Researcher: Which surface of the target does this nanobody cover? The target is an HTH merR-type domain-containing protein from bacteria.

Target sequence: MANSKTIIHHSLFAEKEVEMDKKERQRRGLLKIGEVAKLCGVPKSTIRYYTDMGILKYVARTPGGVRLYPARETLMKMEMIKSLNKRRFTLKEIIEKLKK

Starting nanobody: QVQLQESGGGLVQAGGSLRLSCAASGSISSINSTGWYRQAPGKQRELLASILSSGLTLYADSVKDRFTISRDNAKNTVYLQINSLKPEDTAVYYCNSASLTGSGGVIEYWGQGTQVTVSS

Modelled complex:
């Protein structure tokens, strides 16, 4: 298999309402909103805020209704947000760079 | 463009250890995350571990006690130390890099894979 390039689509609106069991979410590398928040060192409300702004996207829910985020992409974006904040970018500018 | 080359796979007895390597070349300054996946015959590919440019690491629950991801920036190489190997760890192990685009997208590159075979 040769090295290959894959562009990951950000918006999976149809999958927002899909309930997902623990085995499948672990296989896909998904994290609960609280796990994302803990890893990023921010409150869950911050993750929810950037979701509402369209920067972060959840793709499924647990049977208990908890939002599931793609771990790698979400953490990459949160790291970029922190970097842009340190560089004094405005929220509008951050949205423009990261919202698709 | 990013090229990834995995190495370090092979045949090992159950209970043994291997260190897998993922050497990156090309536009490596753009890489935001490097991860390891595996795929056993007849199964879907699964994420095992990732390391972000910041050094933050992620592990699948199933392997977090036995696998360790690390990075050597001088060699542009990410490692996966896999300990206490079991026959069910037999799979092709793939390295993956991910980069944010300027439009909020993610671009991924995949290596060729390295076979790990664990005998009982």
């Amino acid at each position: 298999m040769a090295n290959s390039k894959t562009i990951i689509h950000h918006s999976l609106f149809a999958e927002k309402e899909v309930e997902m069991d623990k085995k499948e979410r672990q296989r896909r590398g998904l994290l609960k909103i609280g796990e994302v928040a803990k890893l990023c060192g921010v409150p869950k409300s911050t993750i929810r805020y950037y979701t509402d702004m369209g920067i972060l996207k959840y793709v499924a829910r647990t049977p208990g209704g908890v939002r599931l985020y793609p771990a790698r992409e979400t953490l990459m974006k949160m790291e970029m947000i922190k970097s842009l904040n340190k560089r004094r970018f405005t929220l509008k500018e951050i949205i423009e760079k990261l919202k698709k | 463009q990013v090229q990834l080359q995995e190495s370090g796979g092979g045949l090992v007895q159950a209970g043994g250890s291997l260190r897998l390597s993922c050497a990156a070349s090309g536009s490596i300054s753009s890489i935001n995350s490097t991860g390891w996946y595996r795929q056993a015959p007849g199964k879907q590919r699964e994420l095992l571990a990732s390391i972000l440019s910041s050094g933050l690491t992620l592990y699948a629950d199933s392997v977090k006690d036995r696998f360790t991801i690390s990075r050597d920036n001088a060699k542009n190489t990410v490692y996966l130390q896999i300990n206490s190997l079991k026959p069910e760890d037999t799979a092709v192990y793939y390295c993956n890099s991910a980069s944010l685009t300027g439009s909020g997208g993610v671009i991924e590159y995949w290596g060729q894979g390295t076979q790990v075979t664990v005998s009982s």

Modeller: Mainly a helical face bearing R72, L75, M76 and E79, with further contacts at Q26, R27 and the target's N-terminal stretch. Every structure and outcome here comes from prediction, not measurement. Numbering is sequential along each chain, with no antibody scheme.

Researcher: What does E to I at position 108, in the binder's CDR3, do?

Modeller: It leaves predicted affinity about unchanged. Isoleucine gives up the salt bridge to target R72 but keeps the backbone hydrogen bond with target T6 and the packing against I8, so the charge seems dispensable.

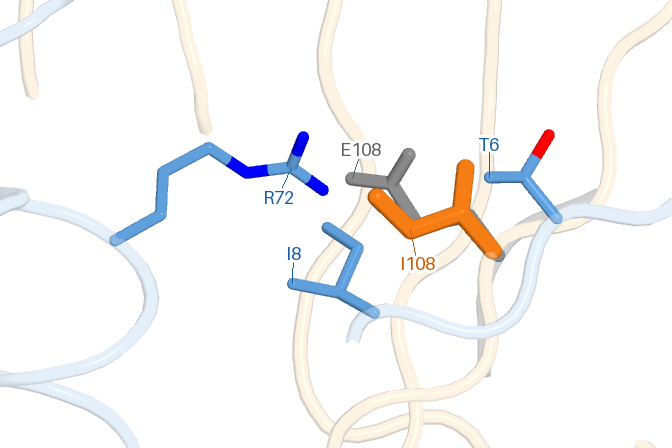
E to I at position 108, old side chain gray and new orange, with target T6, I8 and R72 in blue. Here and below, any dashes link polar atoms that lie close in one sampled model; the discussion ignores those that don't recur across predictions.

Researcher: And S to D at position 33 in CDR1, with Y to P at position 109 in CDR3?

Modeller: That mutant underperforms badly in silico, with no reliable pose. Binder S33 normally hydrogen-bonds to target R72 and touches M76, while binder Y109 rests on target K5. Aspartate may fit poorly, or proline may distort the backbone.

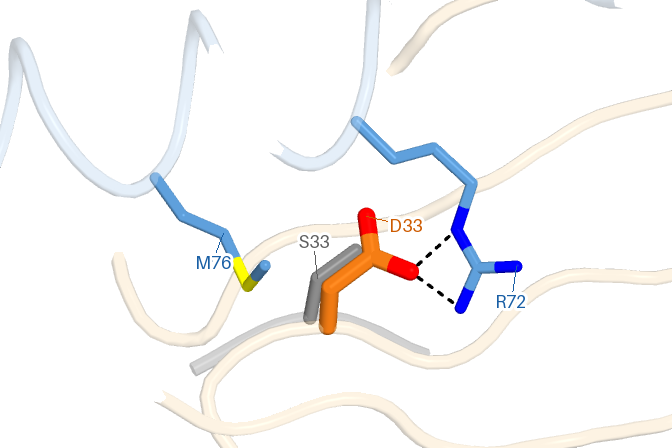
S to D at position 33, with target R72 and M76.

Researcher: What about N to Q at position 96 and S to N at position 103, both in CDR3?

Modeller: They are expected to reduce affinity sharply, and no convincing complex emerges. Binder N96 hydrogen-bonds to target R72, whereas S103 only grazes the target's C-terminal lysines. A longer amide might misplace that bond, though neither substitution is isolated.

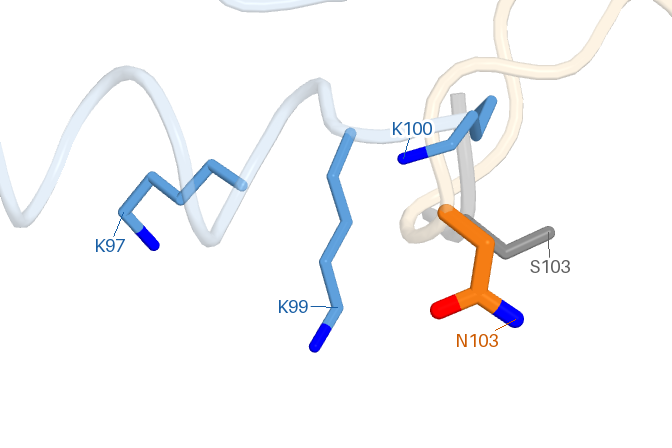
S to N at position 103, with target K97, K99 and K100.

Researcher: How does N to Q at position 32, in CDR1, fare?

Modeller: It outperforms the start in silico and becomes the running best. Both amides lie against target M76. Elsewhere, binder L47 gains a backbone hydrogen bond with target R27, while binder S50 loses its hydrogen bond to R72 and binder L52 its packing on M76. The longer side chain may let the interface settle differently.

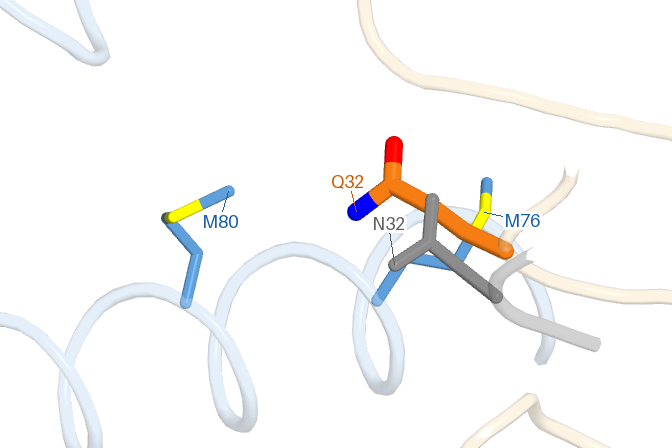
N to Q at position 32, with target M76 and M80.

Researcher: On that background, what of G to E at position 102 and E to Q at position 108, in CDR3?

Modeller: The pair is expected to enhance affinity, and both carry forward. Binder E102 only brushes target K97, and Q108 loses the R72 salt bridge, leaving it no steady contact. Binder N96 gains a backbone hydrogen bond to R72. Moving negative charge toward the target's lysines may help, but neither substitution can claim the credit alone.

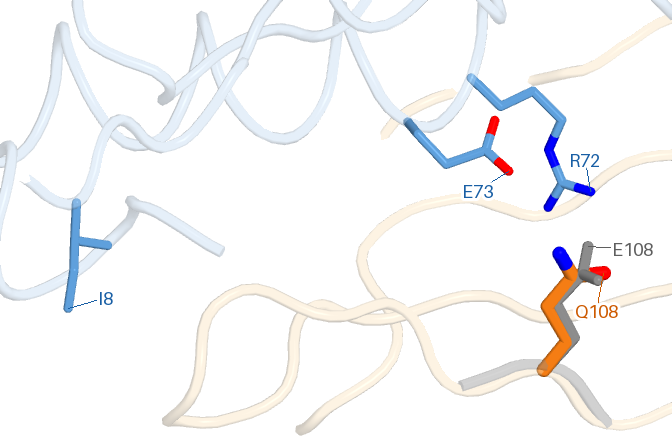
E to Q at position 108, with target I8, R72 and E73.

Researcher: What about one change per CDR: Q to N at position 32, L to Y at position 58 and V to T at position 106?

Modeller: This mutant roughly ties the running best in silico and is not kept. Binder N32 still meets target M76, the tyrosine trades target L75 for L31 and A71, and the threonine adds a backbone hydrogen bond with target I8. Gains and losses may cancel.

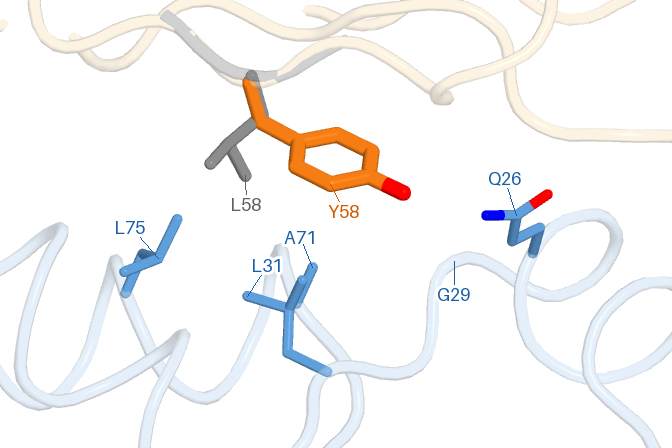
L to Y at position 58, with the old binder laid onto the new pose near target L31, A71 and L75.

Researcher: And S to T at position 33 with Q to R at position 108?

Modeller: A large reduction in affinity is expected, and the pose is uncertain. Threonine's extra methyl could crowd the spot where serine bonds to target R72. Binder Q108 has no steady contact to lose, but arginine there could repel R72.

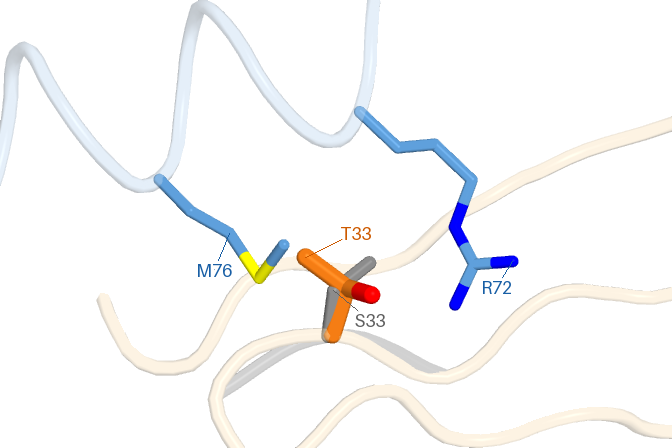
S to T at position 33, laid onto the earlier pose beside target R72 and M76.

Researcher: What does G to T at position 104, in CDR3, do alone?

Modeller: It underperforms the running best by a wide margin in silico. Glycine skims target K77, K97, L98 and K100; threonine skims only K100. The pose shifts, and despite new packing on target M80 and R72, framework residues Q44, R45 and E46 lose contacts with target R27. The loop probably needs glycine's small size or flexibility.

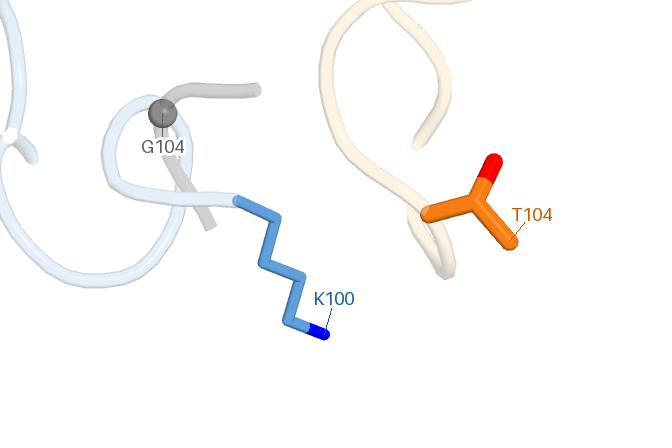
G to T at position 104, with the old binder laid onto the new pose near target K100.

Researcher: How about S to A at position 33 and G to D at position 35, in CDR1?

Modeller: Together they are expected to reduce affinity greatly. Binder D35 forms a salt bridge with target R72, but the hydrogen bonds to that arginine from binder positions 33 and 37 vanish, as do the contacts of binder E46 and L47 with target R27. An added charge apparently cannot replace that network.

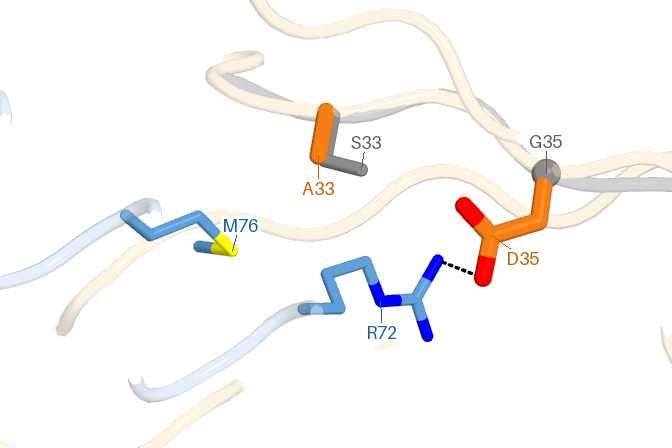
S to A at position 33 and G to D at position 35, with target R72 and M76.

Researcher: And S to T at position 103?

Modeller: Predicted affinity holds about level, so serine stays. Either residue only grazes the target's terminal lysines, which suggests the extra methyl has little to engage.

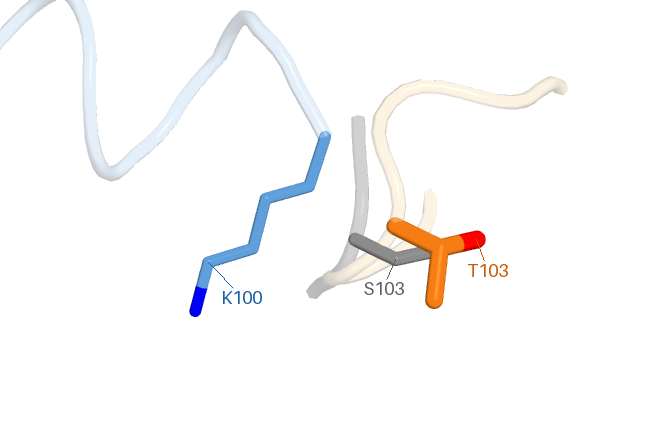
S to T at position 103, with target K100.

Researcher: What follows from S to H at position 50 in CDR2 and A to I at position 98 in CDR3?

Modeller: The mutant underperforms heavily in silico and cannot be placed with confidence. Binder S50 sits against target R72, and binder A98 against M76. Both replacements are bulkier, so crowding at either site is plausible.

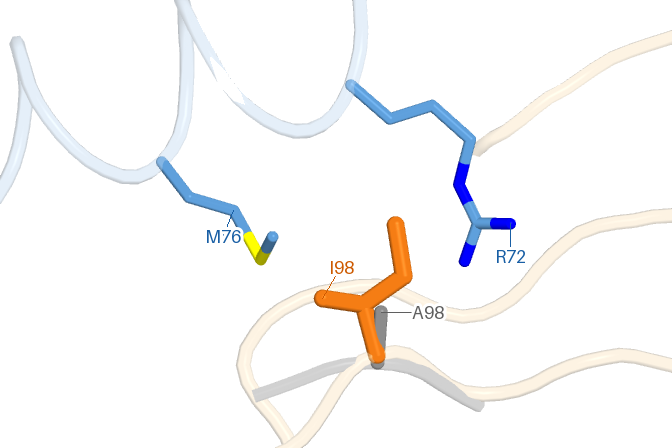
A to I at position 98, laid onto the earlier pose beside target R72 and M76.

Researcher: What about L to F at position 52 in CDR2, with S to P at position 103 and V to T at position 106?

Modeller: That combination outperforms the running best in silico and replaces it. Leucine touches target L75 and E79; phenylalanine also reaches R72 and M76, its flat ring plausibly suiting their long hydrocarbon portions. Binder T106 keeps target E73 but loses M76. Proline remains peripheral, yet may stiffen the loop, where binder E102 now forms a salt bridge with target K97. The credit belongs to the set.

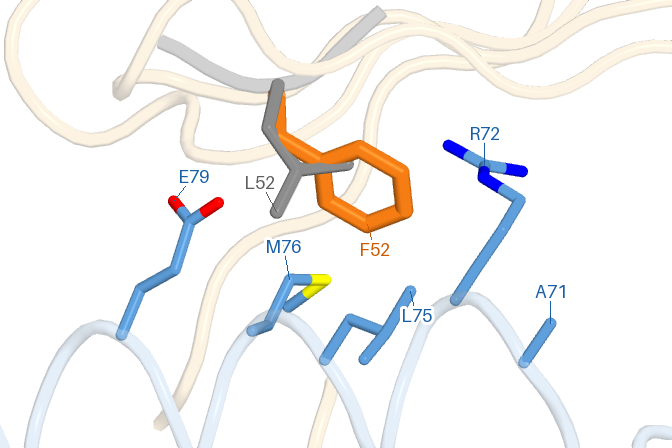
L to F at position 52, with target R72, L75, M76 and E79.

Researcher: And F to W at position 52 and L to D at position 56 in CDR2, plus S to N at position 99 in CDR3?

Modeller: These are expected to reduce affinity steeply, leaving no trustworthy pose. Tryptophan may overfill phenylalanine's place. Binder L56 lightly touches target L39, L75 and E79, unpromising company for an acid, while binder S99 only brushes M76. Any of the three could contribute.

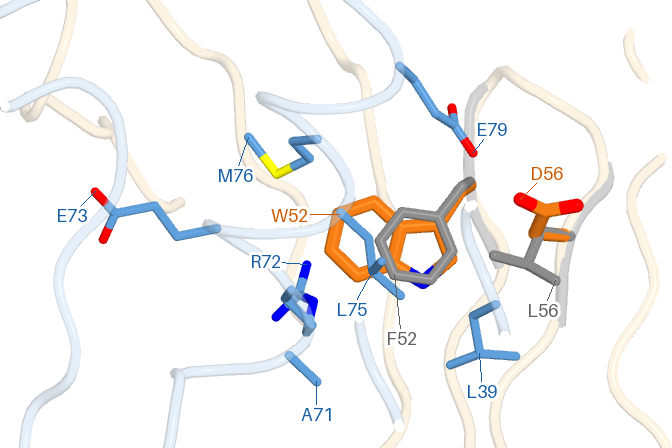
F to W at position 52 and L to D at position 56, laid onto the earlier pose near target L39, R72, L75, M76 and E79.

Researcher: What of S to P at position 97 and S to T at position 99, in CDR3?

Modeller: In silico they underperform severely, without a dependable pose. The serines scarcely touch target R72 and M76, so their contacts do not explain it. Proline may disturb the backbone between binder N96 and A98.

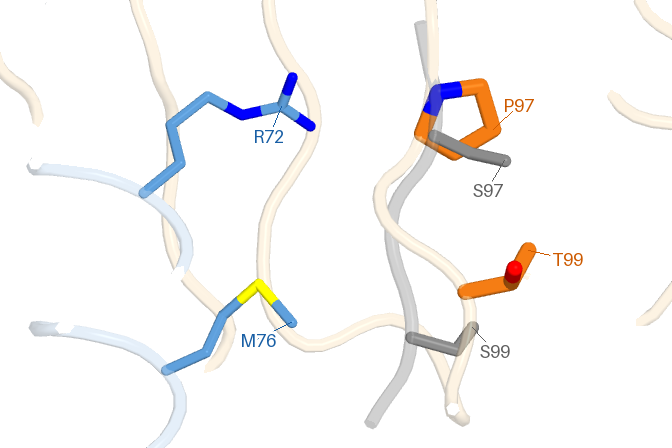
S to P at position 97 and S to T at position 99, laid onto the earlier pose beside target R72 and M76.

Researcher: How does T to K at position 57, in CDR2, compare?

Modeller: It performs much like the running best in silico and is not adopted. Neither side chain makes lasting contact with the target.

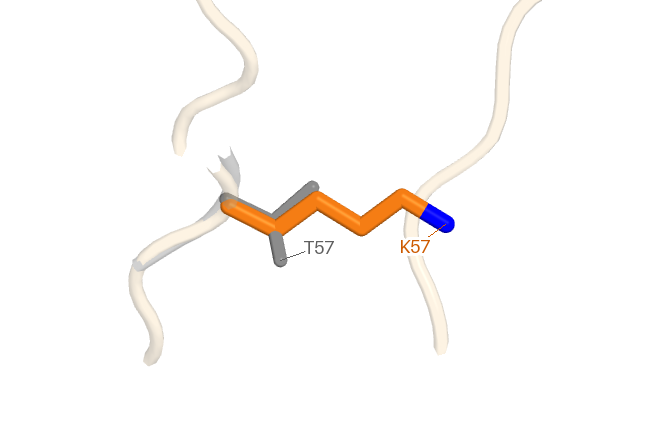
T to K at position 57, with no target residue near enough to draw.

Researcher: And P to S at position 103 with I to V at position 107, in CDR3?

Modeller: Expected affinity is about the same, so the running best stands. Unlike isoleucine, the valine packs against target K5 and I7, and backbone hydrogen bonds form with target N3 and I8. Losing the salt bridge from binder E102 to K97 may offset those gains.

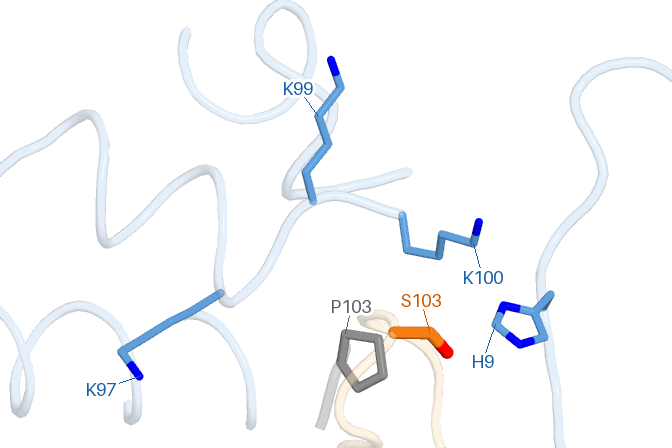
P to S at position 103, with target H9, K97, K99 and K100.

Researcher: Which design is best overall?

Modeller: The one carrying Q32, F52, E102, P103, T106 and Q108. It far outperforms the start in silico, with a confidently predicted interface.

Its sequence: QVQLQESGGGLVQAGGSLRLSCAASGSISSIQSTGWYRQAPGKQRELLASIFSSGLTLYADSVKDRFTISRDNAKNTVYLQINSLKPEDTAVYYCNSASLTEPGGTIQYWGQGTQVTVSS

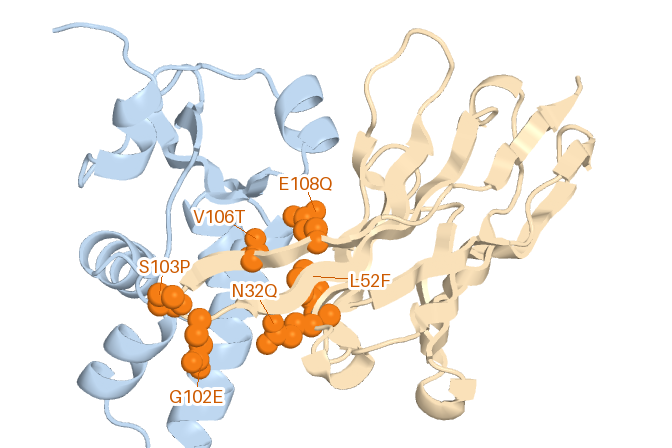
The whole final complex, target pale blue and binder pale orange, with side chains that differ from the start as orange spheres.

Researcher: What does this target want from a binder?

Modeller: The predictions favor surrounding target R72 with neutral hydrogen-bonding partners: binder S33, Y37 and N96. They favor covering the patch around target M76 with binder Q32 and the nonpolar F52, A98 and L100, while binder S54 hydrogen-bonds to target E79. Framework positions 44 to 47 hold target R27, and an acidic E102 can reach target K97.

Position 108 needs no negative charge, and positions 57 and 103 tolerate some variety. The predictions argue for keeping glycine at 104. Less certainly, since these substitutions come in combinations, they argue against replacing S33, enlarging residues 50, 96, 98 or 99, going beyond phenylalanine at 52, or placing an acid at 35 or 56, arginine at 108, or proline at 97 or 109.